Side-chain changes in a minibinder against a DUF1652 protein

The target was a DUF1652 domain-containing protein from Pseudomonas.

Target sequence: MMTISFQEARQIIELSFVPLACECKEEEQGITVRLFHAQSGEPQLVVTAIAPERYASIRAISQLVLEIRQELSVAKLRKQMSYSL

Starting binder sequence: STGLSADELLSAAAEFVNAFYRDTDDDEELRKMVRIMKEALRKIRQGDAEALPRLVRAAVEATGDPERIRRIAEEAVKGMSREQVELLLRGFH

In silico complex, binder last:
Amino acid sequence: MMTISFQEARQIIELSFVPLACECKEEEQGITVRLFHAQSGEPQLVVTAIAPERYASIRAISQLVLEIRQELSVAKLRKQMSYSL
Amino acid sequence: STGLSADELLSAAAEFVNAFYRDTDDDEELRKMVRIMKEALRKIRQGDAEALPRLVRAAVEATGDPERIRRIAEEAVKGMSREQVELLLRGFH
């Protein structure tokens, strides 16, 4: 059962990505997490349809954050390789 | 007293806290860490670079386990510059 409200989960998630800006939007199917550079607004990553169980506890949120940070790293590598070709 | 920007301090704090999140399985401990992190970020944004080592000290106090926090810090520093590492590790005085 959930031990974390959406508002609490949002705070934890948004803190985990500083200095990147992070926006968590509650939707019918769960949440969407949007990461962007704070100064320019340049989008970095959007993760949609995150199911409620993925942010229902602090332990679940820590795993979610890890996976999103890994996805950010992959996206950066792909962009760097694209420029190098 | 450092040459680190606010963004570099924020990044180091996030690396440490995320390493902590991966290590813990205690919801109460995680909630304490969230509160500690919020205060650290507020101070860093006000220009207080000493909030970074203070974050480490607060984690030691919250867990009562300095050796565990040292292991977490050792994992976190892999993504940091030398200056970030030096400042973070001052928390183990």

All structures and binding outcomes described here were predicted by computation, and none was measured in an assay.

The first design carried R31K in the binder's second helix, where R31 formed a salt bridge with target E8 and lay against target I58. The mutation was predicted to impair binding severely, and the starting sequence remained the working design. The lysine variant could not be placed reliably on the target. Since the positive charge was preserved, the site probably depended on arginine's reach or its broad guanidinium group.

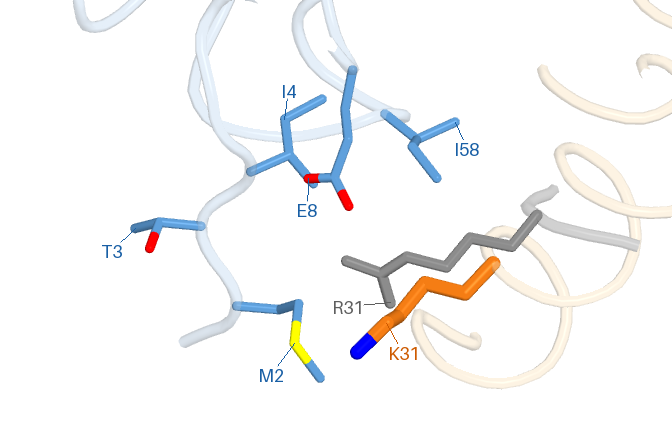
R31K near target M2, T3, I4, E8 and I58, with the old side chain in gray, the new one in orange and target residues in blue. Dashes in these pictures mark polar contacts in a single prediction; the text goes by what most predictions agree on, which may be fewer bonds.

Y21L changed a tyrosine in the first helix that rested on target I12 and S62. It was predicted to improve binding greatly, and this variant became the working design. L21 kept both contacts and added target V65. A compact, branched side chain apparently fitted this largely nonpolar surface better than a ring bearing a hydroxyl.

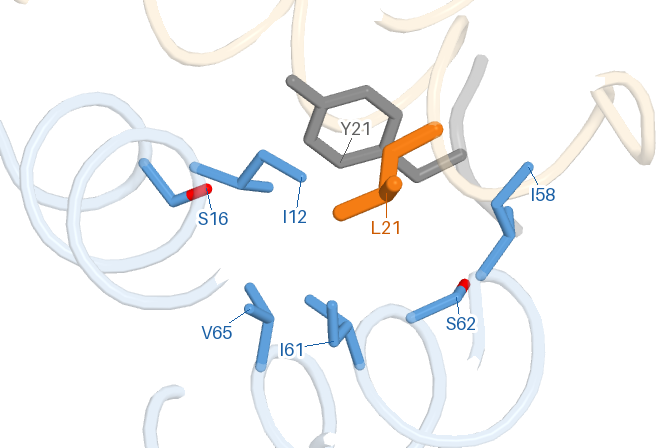
Y21L among target I12, S62, V65 and their neighbors.

L21Q then replaced that leucine, which touched target I12, S62 and V65, with glutamine. The mutation was predicted to destabilize the complex greatly, so L21 stayed. No dependable bound arrangement emerged. Glutamine is close to leucine in size, which suggested that the difficulty lay in burying a polar amide against isoleucine and valine.

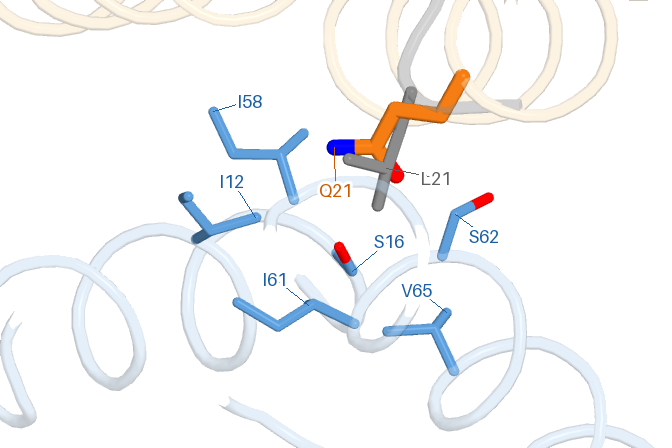
L21Q with target I12, S62 and V65 nearby.

D27L removed an acidic residue at the start of the second helix, where it touched target I58. This was expected to help binding, and L27 joined L21 in the working design. The leucine settled against target M2 and I4, while binder V34 gained contact with target L15. Trading a carboxylate for a hydrocarbon probably extended the hydrophobic interface onto the target's N-terminal loop.

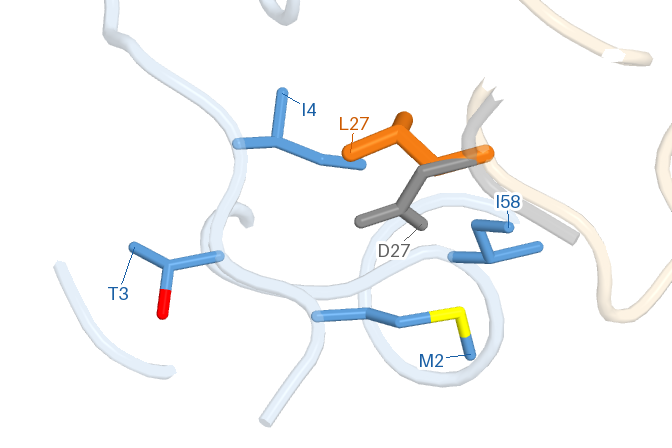
D27L beside target M2, T3, I4 and I58.

A14W put tryptophan in place of a first-helix alanine that only grazed target L15, S16 and V18. It was expected to hurt binding badly and was discarded. The binder no longer had a well-defined position on the target. Light contact need not mean spare room, and the gap was probably too narrow for an indole ring.

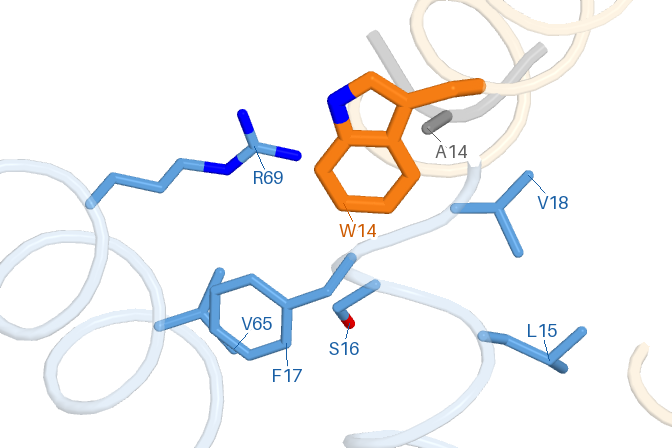
A14W facing target L15, S16, V18 and surrounding residues.

D26S altered a binder loop residue at the fringe of target I58. Predicted binding was essentially unchanged, and D26 was retained. Serine made the same marginal contact, suggesting that neither side chain contributed much.

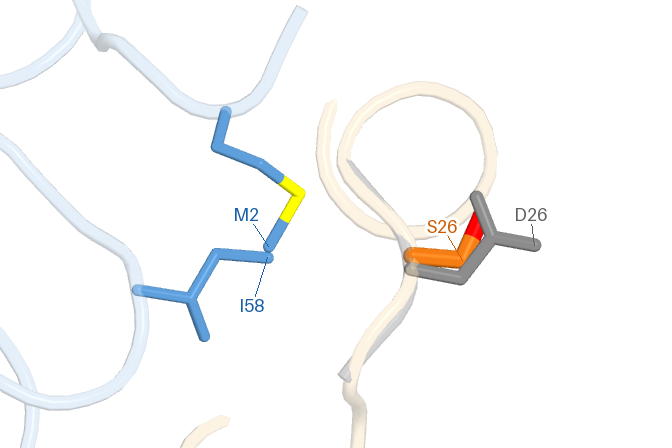
D26S near target M2 and I58.

D25Y changed the adjacent loop aspartate, which also just brushed target I58. The mutation was predicted to destabilize the complex markedly and was dropped. Tyrosine made no closer contact. Binder R31 gained packing against target E8, and binder V34 against target Q11, but the first helix lost the contact of D7 with target P19, the salt bridge from E15 to target R69, and the hydrogen bond from N18 to the backbone of target S16. The altered loop may have shifted how both helices sat on the target.

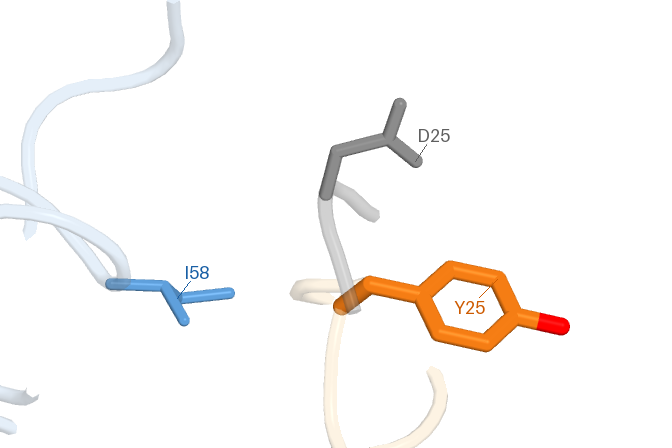
D25Y alongside target I58.

N18L replaced a first-helix asparagine that touched target S16 and R69 and hydrogen-bonded to both the backbone and side chain of that serine. It was expected neither to help nor to hurt, and N18 stayed. Leucine lay against target V65, L66 and R69, and binder R22 gained contact with target L66. The new nonpolar packing plausibly made up for the lost hydrogen bonds.

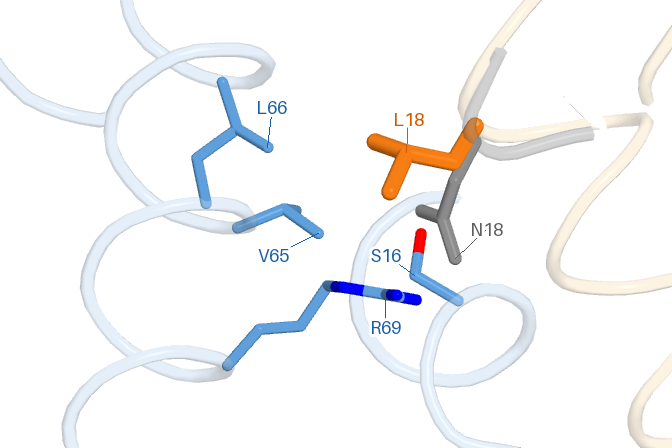
N18L among target S16, V65, L66 and R69.

L10K introduced a charge where a first-helix leucine met target V18 and P19. The predicted stability of the complex held steady, and the working design kept L10. Lysine touched the same residues, probably through its hydrocarbon stem while its amino group stayed in water.

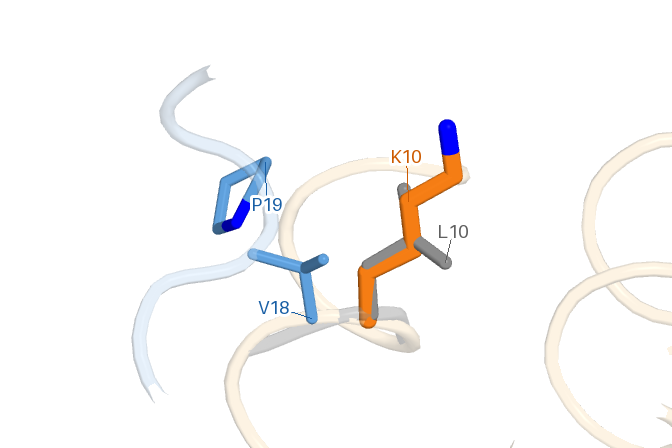
L10K next to target V18 and P19.

V17F enlarged a first-helix residue that had no consistent contact with the target. The mutation was predicted to stabilize the complex and was carried forward with L21 and L27. Binder F17 reached target I12 and L15, although binder L30 lost contact with target I58. The ring seemed to fill a hydrophobic space that valine was too short to occupy.

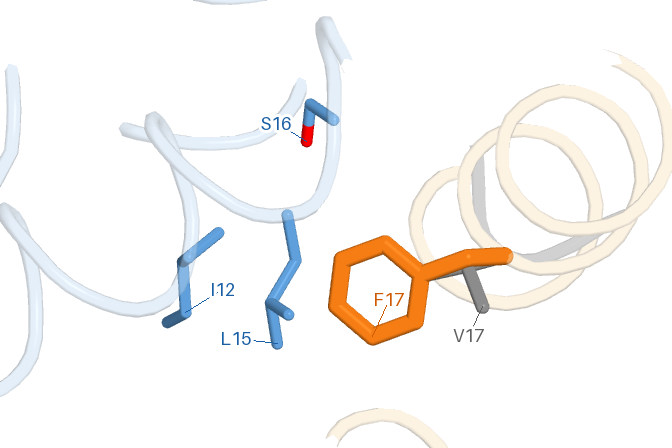
V17F opposite target I12, L15 and S16.

D26S was tried again in this new working design, where D26 still only skimmed target I58. Once more, binding was predicted to stay about the same, and the mutation was left out. Serine remained just as peripheral, which probably explained its lack of effect.

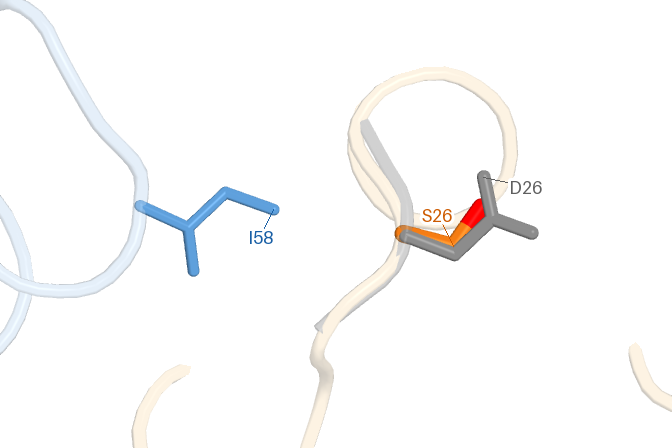
D26S with target I58.

L21F placed an aromatic ring where the binder's leucine contacted target I12, S62 and V65. It was predicted to impair binding, and L21 was kept. Phenylalanine touched target I12, I58, I61 and S62 but not V65. Elsewhere, binder A14 and L30 gained contacts, while binder D7 parted from target P19 and binder N18 from target R69. Tyrosine had also missed target V65, so this position appeared to need leucine's shape as well as its nonpolar character.

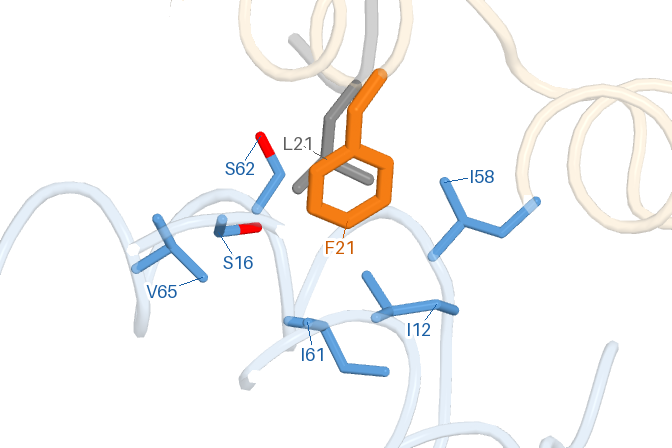
L21F surrounded by target I12, S16, I58, I61, S62 and V65.

L41M exchanged a second-helix leucine lying against target L15 and V18 for methionine. No appreciable change in binding was predicted, and L41 remained. Methionine made the same contacts, so this patch seemed to accept either of these similarly sized hydrophobic residues.

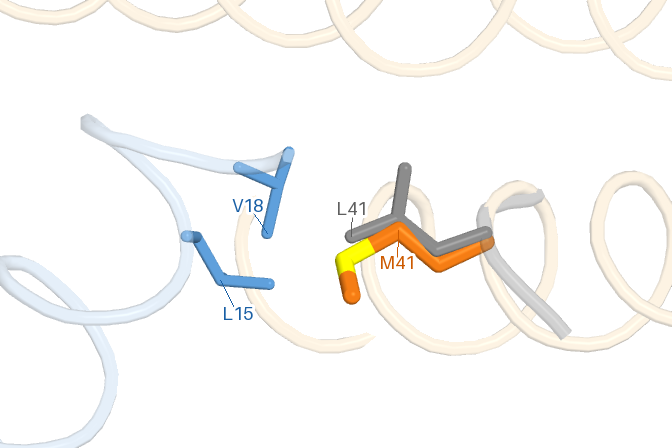
L41M beside target L15 and V18.

K38R swapped one basic residue for another in the second helix, where K38 leaned on target L15. The complex was predicted to be about as stable as before, and K38 was retained. Arginine also rested on target L15 and formed no salt bridge, suggesting that the contact used the aliphatic portion common to both.

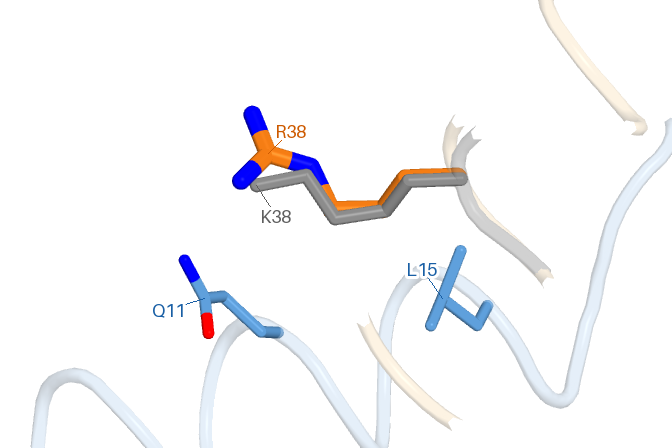
K38R near target Q11 and L15.

H93N changed the binder's C-terminal residue, which made no lasting contact with the target. Its expected effect on binding was neutral, and it was not adopted. Asparagine likewise stayed clear of the interface, the likely reason that it made no difference.

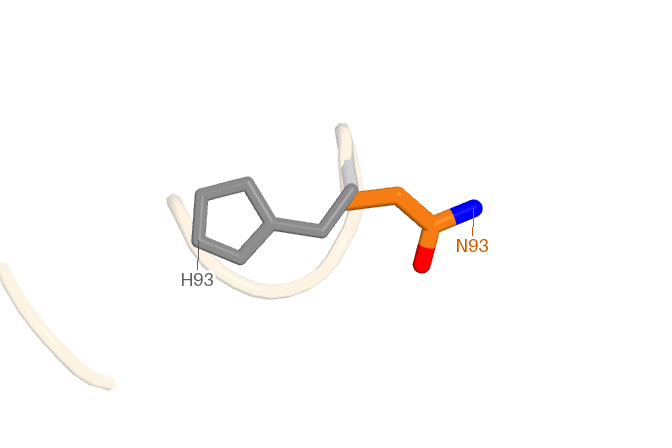
H93N, with no target residue close enough to be drawn.

D7L replaced a first-helix aspartate that touched target P19. It was predicted to leave binding much as it was, so D7 stayed. Leucine kept that contact and binder A14 gained one with target V18, but binder N18 lost a hydrogen bond to target S16 and binder L41 drew away from target L15. These gains and losses may have balanced.

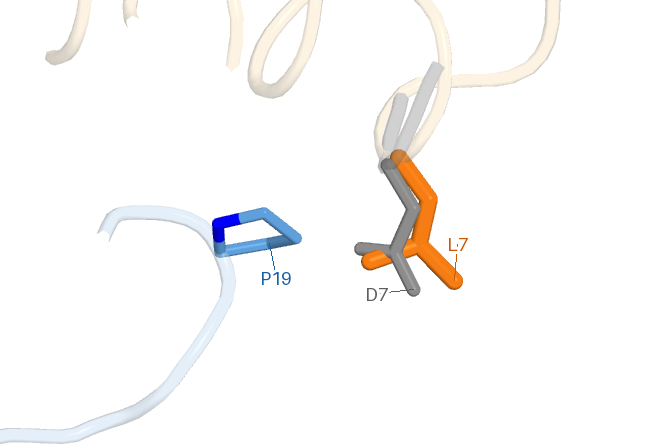
D7L next to target P19.

The best design overall combined Y21L, D27L and V17F, which together were predicted to improve binding greatly over the start, with a confidently modelled interface.

Final binder sequence: STGLSADELLSAAAEFFNAFLRDTDDLEELRKMVRIMKEALRKIRQGDAEALPRLVRAAVEATGDPERIRRIAEEAVKGMSREQVELLLRGFH

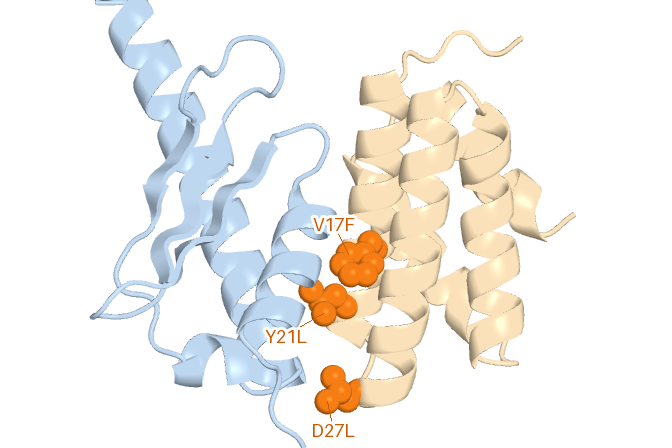
The whole final complex, with the target in pale blue, the binder in pale orange and the side chains from V17F, Y21L and D27L as orange spheres.

For this target, the predictions favored two binder helices covering a hydrophobic surface with well-fitted side chains: leucine at position 21 against target I12, S62 and V65, phenylalanine at 17 against target I12 and L15, and leucine at 27 against target M2, I4 and I58. They also favored arginine at 31, paired with target E8. Binder L30, V34 and M37 added packing on target I12 or L15, and binder E15 paired with target R69, although these positions were never varied.

Binder positions 7, 10, 18, 26, 38, 41 and 93 tolerated the alternatives tried, with no predicted gain. The predictions argued against lysine at 31, glutamine or the aromatic residues tried at 21, tryptophan in place of the small alanine at 14, and tyrosine in place of the loop aspartate at 25.